Designing a nanobody against PqqD

The target is coenzyme PQQ synthesis protein D (PqqD) from Desulfobacterales, possibly a single domain of it: MSNSIIKQEINDELMLYQTGREMVHVLNPTARLIYDLYQQGYNTDQITDSMEQTFDIQCTQDLKNDISECIAQLKENQVIL

The starting binder is a 114-residue nanobody: QVQLVESGGGLVQAGGSLRLSCAASGSTEGVKRVGWYRQAPGKQRELVAAISKAIGTLYADSVKGRFTLSRDNAKNTVYLQMNSLKPEDTAVYYCNVKVKKEYWGQGTQVTVSS

A model of the two together, with the target as the first chain:
């Protein structure tokens, strides 16, 4: 109840309403994809593969670091577990 | 290692607008998050808005749609445009920058009269 999240798609971004914390997140397109895949149970390697295909990105280690940072911040904000 | 200078606070009537500025200097490489917190007398400090390259923008529900956070990378400055101000927005507003550790400004007073 206090941690419920209401989602709303706005163009290529994703708005998350954290009702219990009274916060609104507007995820940019890359964070939106990471959030969606993480919630489906994808691991970091699978998320990396999807990101490379979706955004035509070639730099694998830097991308993995960026994905890990995104996940860390989403956890810190209690948006994901 | 990071110095923050806030400006733009003041006294304004309800319904009015203010624009806060936070200029950062020093070792600003690797900044992960920049934002604004506020603290009213006798209250706990609360997050107002933050911007992160990794995830995007975050707002307190009470200010979403009224406040807009923006960034000028060339000036190392973050702005908080505050519209439709209400007396309950009265507080000291603090700029916050997170690199590895957090850095805080000294605060700028915003007072909204009815």
């Amino acid at each position: 109840m206090s941690n419920s999240i209401i989602k709303q798609e706005i163009n290529d971004e994703l708005m998350l309403y954290q009702t219990g914390r009274e916060m609104v997140h507007v995820l940019n397109p890359t964070a939106r994809l990471i959030y969606d895949l993480y919630q489906q149970g994808y691991n970091t390697d699978q998320i990396t593969d999807s990101m490379e295909q979706t955004f035509d990105i070639q730099c694998t280690q830097d991308l993995k670091n960026d994905i890990s940072e995104c996940i860390a911040q989403l956890k810190e904000n209690q948006v994901i577990l | 290692q990071v110095q923050l200078v806030e400006s733009g606070g003041g006294l304004v009537q309800a319904g009015g607008s203010l624009r806060l500025s936070c200029a950062a200097s020093g070792s600003t490489e690797g900044v992960k998050r920049v934002g604004w917190y506020r603290q009213a007398p006798g209250k706990q400090r609360e997050l107002v808005a933050a911007i992160s390259k990794a995830i995007g923008t975050l707002y307190a529900d009470s200010v979403k749609g009224r406040f807009t956070l923006s960034r000028d990378n060339a000036k190392n400055t973050v702005y908080l445009q505050m519209n439709s101000l209400k007396p309950e927005d009265t507080a000291v507003y603090y700029c916050n920058v997170k690199v590895k550790k957090e850095y805080w400004g000294q605060g700028t007073q915003v007072t909204v009269s009815s």

Residues are numbered sequentially along each chain, not by an antibody scheme. All structures and outcomes here are computed, so higher or lower affinity is a prediction and never a measurement.

The site comprises a target strand from Glu22 to Leu27, the loop residue Asn28, and a helical face from Asp66 to Asn77. Binder residues Ile55, Thr57, Tyr59 and Asp61 make backbone hydrogen bonds with the target's Asn28, Val26, Val24 and Glu22, respectively. The binder's Lys32 in CDR1 and Lys98 in CDR3 form salt bridges with Glu69 and Glu76 on the helix. Each variant edits the best design so far, called the incumbent.

The first variant makes Ala54Asp and Ile55Leu in CDR2, and predicted affinity is far lower. In the incumbent, Ala54 rests against the target's Glu69 and Cys70, and Ile55 against Cys70, Gln73 and Leu74. The variant has no reliable pose, but an aspartate beside Glu69 could plausibly be repelled.

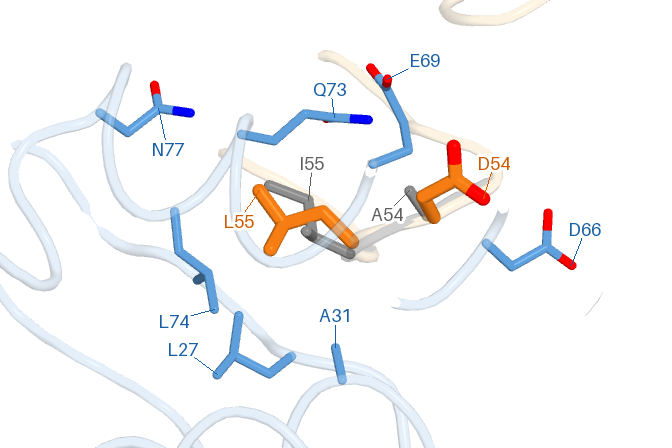
Ala54Asp and Ile55Leu near the target's Glu69, Gln73 and Leu74, with old side chains gray, new ones orange and target residues blue. Dashes in these pictures mark polar contacts in a single prediction; the description keeps to bonds found in a majority of the models.

With Arg33Tyr in CDR1 and Leu58Val in CDR2, predicted affinity is about the same. Arg33 only grazes the target's Glu76, whereas tyrosine lies against Gln73 and hydrogen-bonds to Asn77. Valine keeps leucine's contacts with the target's Met23 and His25. The added contacts bring no net benefit, and the incumbent stays.

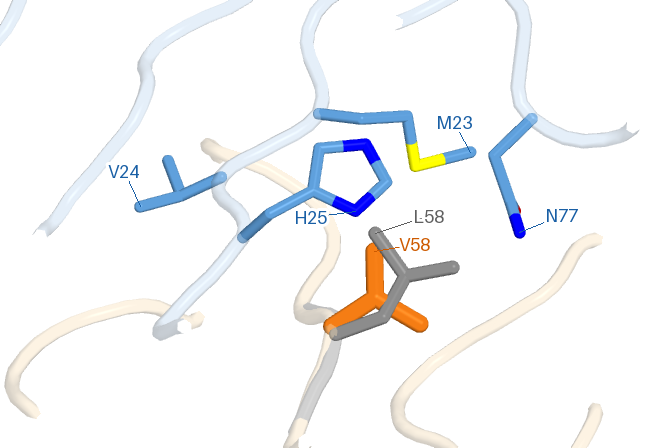
Leu58Val with the target's Met23 and His25.

Ile55Tyr with Gly56Asp gives much lower predicted affinity. Gly56 sits lightly by the target's Val26 and Asn28, next to where Ile55 meets the helix. No dependable model of the complex emerges. An aromatic ring and a charge may be hard to accommodate in this largely nonpolar space.

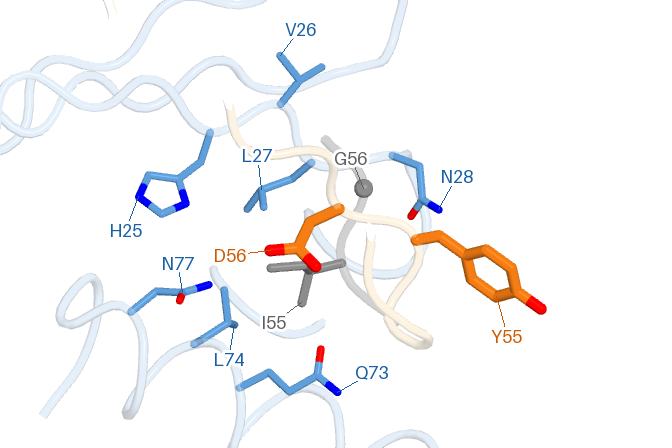
Ile55Tyr and Gly56Asp near the target's Leu27, Asn28 and Leu74.

Next come Thr57Ser and Leu58Pro, and predicted affinity is again far lower. Thr57 pairs with the target's Val26 and Leu58 covers Met23 and His25, but the variant cannot be placed with confidence. Proline lacks a backbone NH and restricts the chain's shape, so it probably distorts the paired strand.

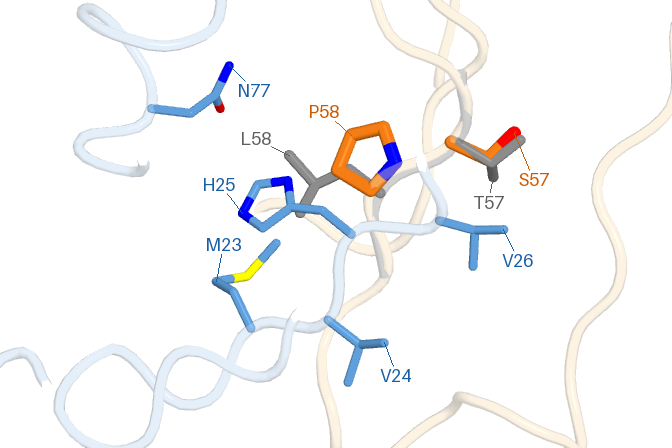
Thr57Ser and Leu58Pro beside the target's Met23 to Val26.

For Ile55Phe with Leu58Tyr, predicted affinity is much lower. Rings replace the aliphatic side chains facing the target's helix and its Met23 and His25, and the pose becomes uncertain. Crowding is a reasonable guess, though either edit could be responsible.

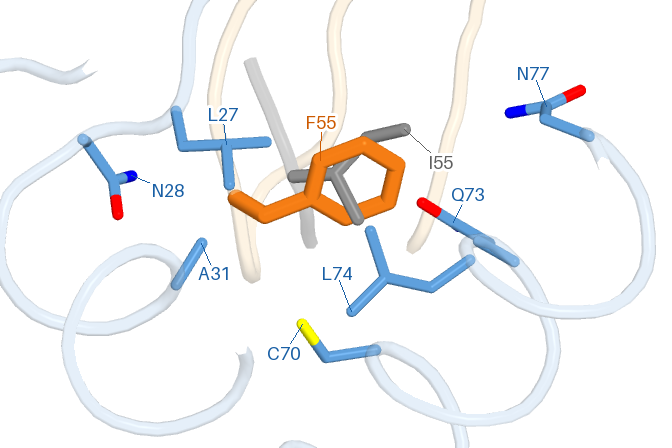
Ile55Phe among the target's Cys70, Gln73 and Leu74.

Lys32Arg and Ala54His leave predicted affinity lower. Arginine preserves the salt bridge to the target's Glu69, and histidine adds Asp66 to alanine's contacts. However, the binder's Lys53 loses its backbone hydrogen bond to Asn28, suggesting that the larger residue at 54 shifts the loop.

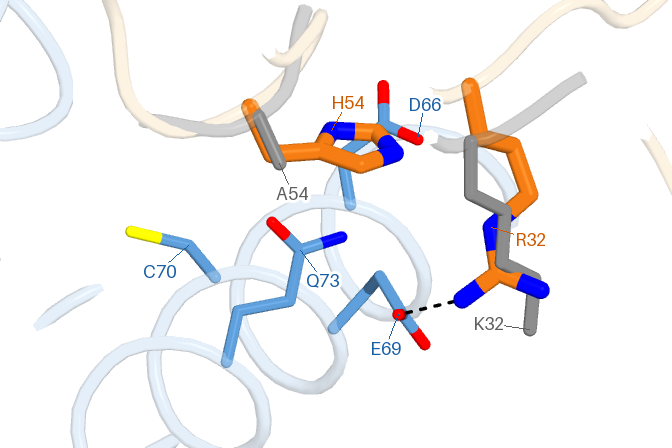
Lys32Arg and Ala54His by the target's Asp66, Glu69 and Cys70.

Combining Ser52Tyr, Ala54Gly and Leu58Ser makes predicted affinity higher. Tyr52 trades serine's hydrogen bond to the target's Gln73 for packing against it. Gly54 gives up alanine's helix contacts and makes a backbone hydrogen bond to Asn28, while Ser58 leaves Met23 and hydrogen-bonds to His25. The binder's Lys32 salt bridge, Lys53 hydrogen bond and Ile55 contact with Leu74 disappear. No edit can be credited alone, and all three enter the new incumbent.

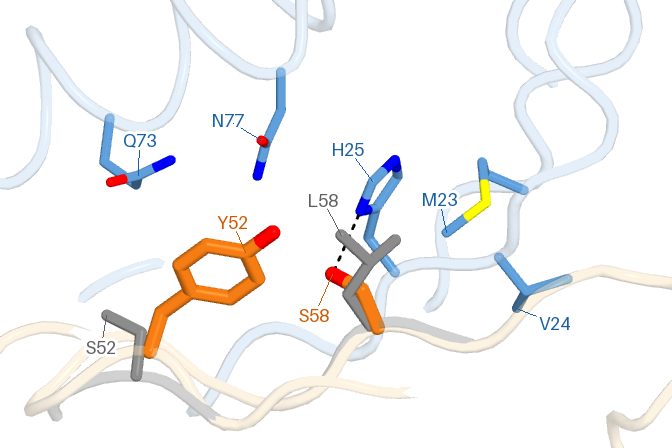
Ser52Tyr and Leu58Ser with the target's His25, Gln73 and Asn77.

Tyr52His with Gly54Leu sends predicted affinity far lower. Histidine only brushes the target's Gln73 and Asn77, and leucine reaches Asp66 but loses glycine's bond to Asn28. This fits the idea that position 54 needs to be small, although the lost tyrosine packing may also matter.

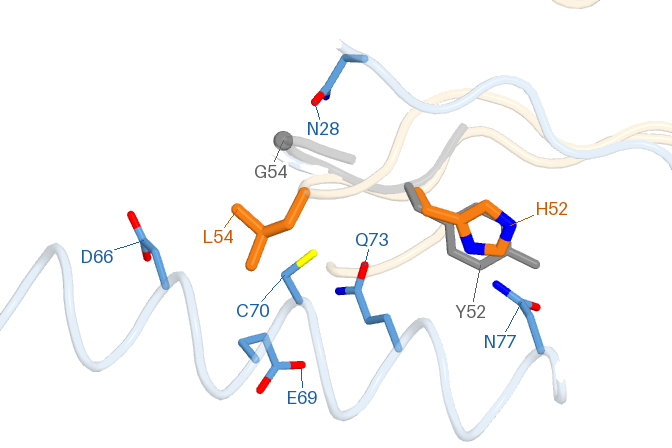
Tyr52His and Gly54Leu near the target's Asn28, Asp66 and Gln73.

After Ile55Gly and Thr57Leu, predicted affinity is lower. Gly55 loses isoleucine's backbone bond to the target's Asn28 and its packing against Ala31, Cys70 and Gln73. Leu57 stays paired with Val26 and adds side-chain contact there. The binder's Lys32 now touches Glu69 and Lys53 bridges to Asp66, apparently without making up the loss.

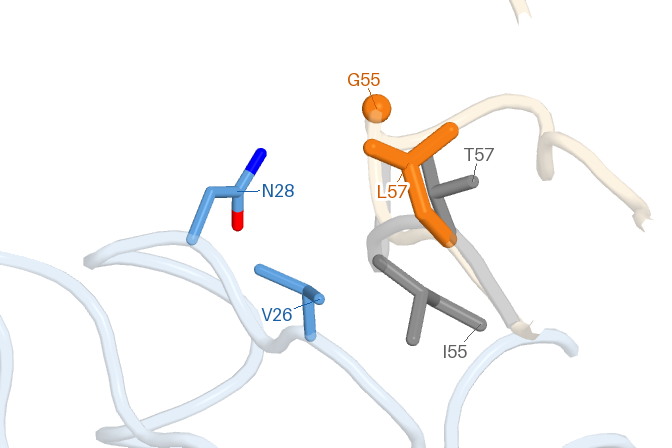
Ile55Gly and Thr57Leu by the target's Val26 and Asn28, with the old binder laid onto the new pose.

Pairing Thr57Leu with Lys98Arg also yields lower predicted affinity. The bonds to the target's Val26 and Glu76 persist and the binder's Lys32 regains its bridge to Glu69, while Ser58 stops packing against His25. These contacts explain little. Leu57 is common to this variant and the previous one, perhaps because the strand prefers threonine, whose branched side chain favors an extended backbone.

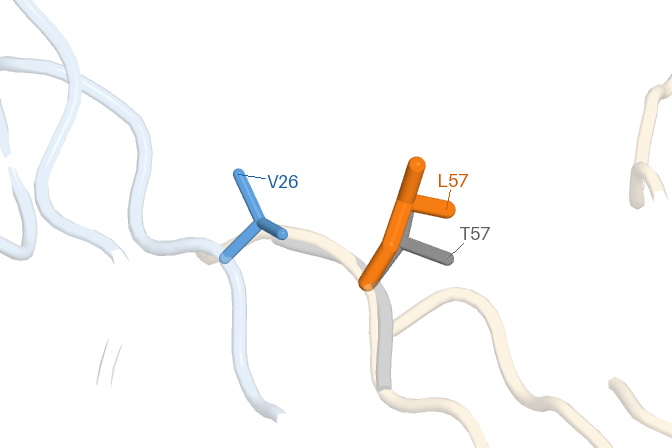
Thr57Leu beside the target's Val26.

With Ser58Pro and Tyr59Val, predicted affinity is far lower. These positions supply the bonds to the target's His25 and Val24, and the variant has no trustworthy pose. Proline in the paired strand is again the likely cause.

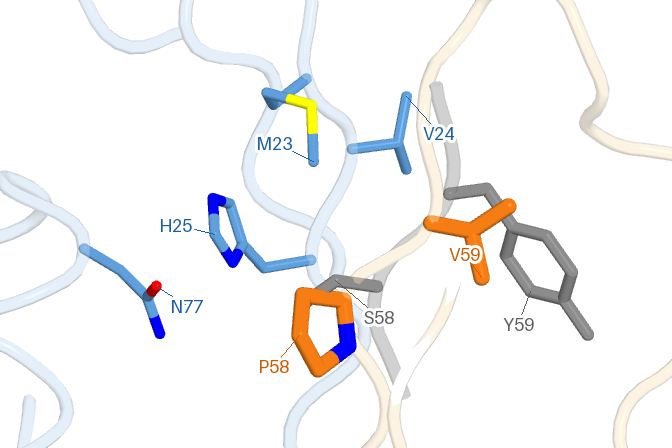
Ser58Pro and Tyr59Val near the target's Val24 and His25.

Ile55Ala and Tyr59Lys leave predicted affinity essentially unchanged. Both keep their backbone bonds, to the target's Asn28 and Val24, although alanine sheds isoleucine's packing. The binder's Lys32 gains contacts with Asp66 and Glu69, Ser58 bonds to Asn77, and Lys64 leaves Val24. The backbone may matter more than the side chain at 55 and 59. The incumbent is retained.

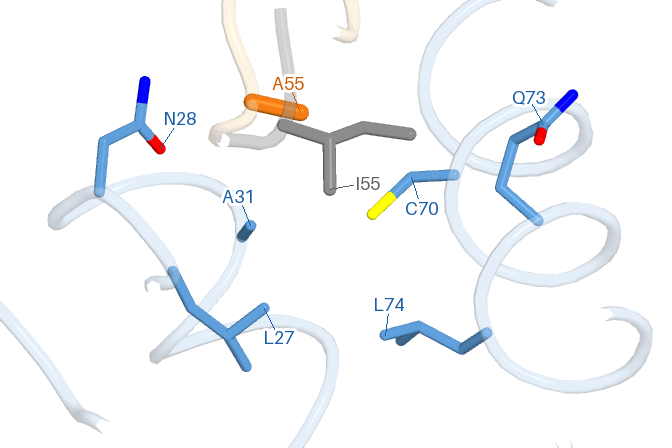
Ile55Ala near the target's Asn28, Ala31 and Cys70.

Tyr52Ile, Ile55Leu and Thr57Ser together give lower predicted affinity. Ile52 still contacts the target's Gln73, Ser57 still pairs with Val26, and Leu55 exchanges Cys70 for Leu27 and Leu74. The binder's Gly54 loses its bond to Asn28, which may contribute. Since this variant holds a pose, neither Leu55 nor Ser57 inevitably destroys one.

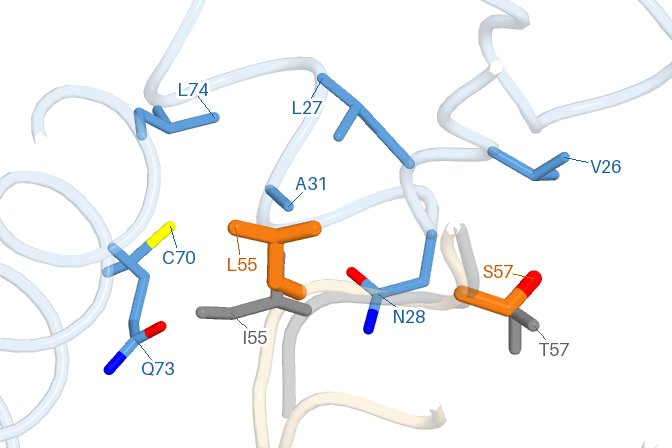
Ile55Leu and Thr57Ser near the target's Val26, Leu27 and Leu74.

With Arg33Lys and Gly56Ile, predicted affinity is higher. Arg33 has no consistent contact, and lysine only skims the target's Gln73 and Glu76. Ile56, however, packs against Leu27, Ala31 and Leu74, a hydrophobic patch that glycine leaves uncovered. The binder's Tyr52 bonds to the Glu69 backbone and Lys53 bridges to Asp66 and Glu69, while Gly54 lets go of Asn28 and Ile55 of Gln73. Covering the patch is the likeliest reason for the gain, and both edits carry forward.

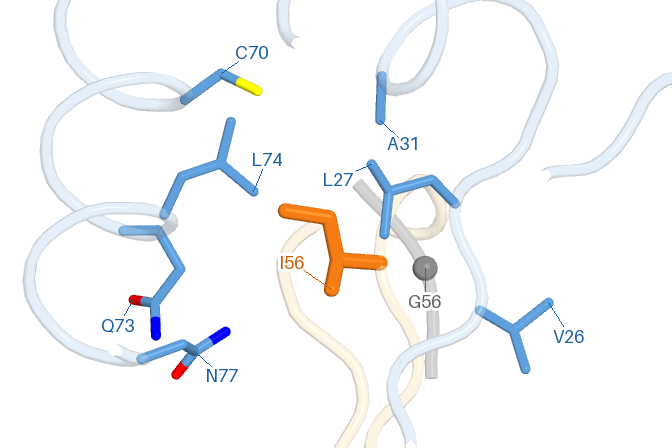
Gly56Ile with the target's Leu27, Ala31 and Leu74.

Ile55Gly with Lys98Arg makes predicted affinity higher. Gly55 loses isoleucine's packing but this time keeps the backbone bond to the target's Asn28. Arg98 turns a faint contact with Glu76 into a salt bridge, joined by the binder's Lys33. Tyr52 switches its hydrogen bond from Glu69 to Asn77, Lys32 touches Glu69 as Lys53 releases it, and Ile56 leaves Ala31. Both edits earlier accompanied Thr57Leu in variants with lower predicted affinity. Here Thr57 is intact, and Ile56 may make a side chain at 55 unnecessary. This variant becomes the incumbent.

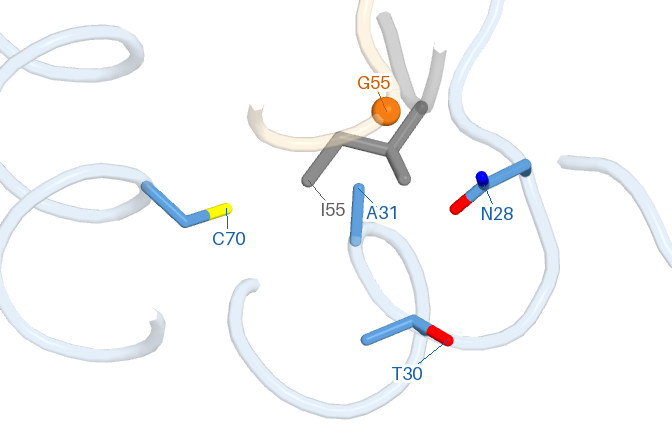
Ile55Gly near the target's Asn28, Ala31 and Cys70.

Ser58Pro and Tyr59Ser leave predicted affinity far lower. The bonds to the target's His25 and Val24 vanish, neither new residue holds a contact, and the binder's Lys33 loses Glu76. As with the other prolines at 58, disrupted strand pairing is the probable explanation.

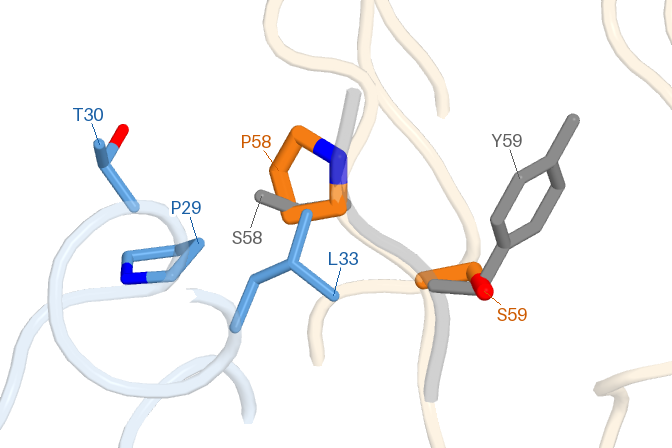
Ser58Pro and Tyr59Ser with the target's Pro29, Thr30 and Leu33, the old binder laid onto the new pose.

The best design overall carries Arg33Lys, Ser52Tyr, Ala54Gly, Ile55Gly, Gly56Ile, Leu58Ser and Lys98Arg. Its interface is confidently modelled, and its predicted affinity is far higher than that of the start.

Its sequence is: QVQLVESGGGLVQAGGSLRLSCAASGSTEGVKKVGWYRQAPGKQRELVAAIYKGGITSYADSVKGRFTLSRDNAKNTVYLQMNSLKPEDTAVYYCNVRVKKEYWGQGTQVTVSS

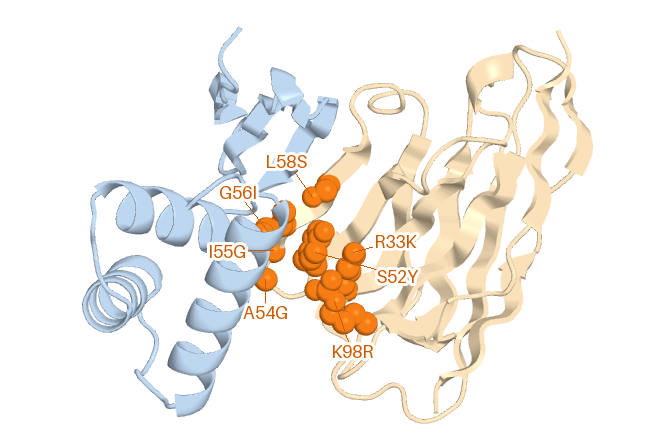
The final complex, with the target pale blue, the binder pale orange and side chains that differ from the start as orange spheres.

The predictions favor a binder that pairs with the target's strand, using the backbone at 55, 57, 59 and 61 to reach Asn28, Val26, Val24 and Glu22. Along that strand they favor threonine at 57 and a small hydrogen-bonding serine at 58, facing His25. Toward the helix, they favor a hydrophobic isoleucine at 56 against the target's Leu27 and Leu74, glycines beside it at 54 and 55, and tyrosine at 52 against Gln73 and Asn77. Positive side chains at 32, 33 and 98 complement the target's Glu69 and Glu76.

The predictions disfavor proline at 58, bulky or acidic residues at 54, aromatic rings at 55, aspartate at 56, and leucine or serine at 57. Because every variant combines edits, these preferences are inferred, and they are firmest where the same pattern recurs.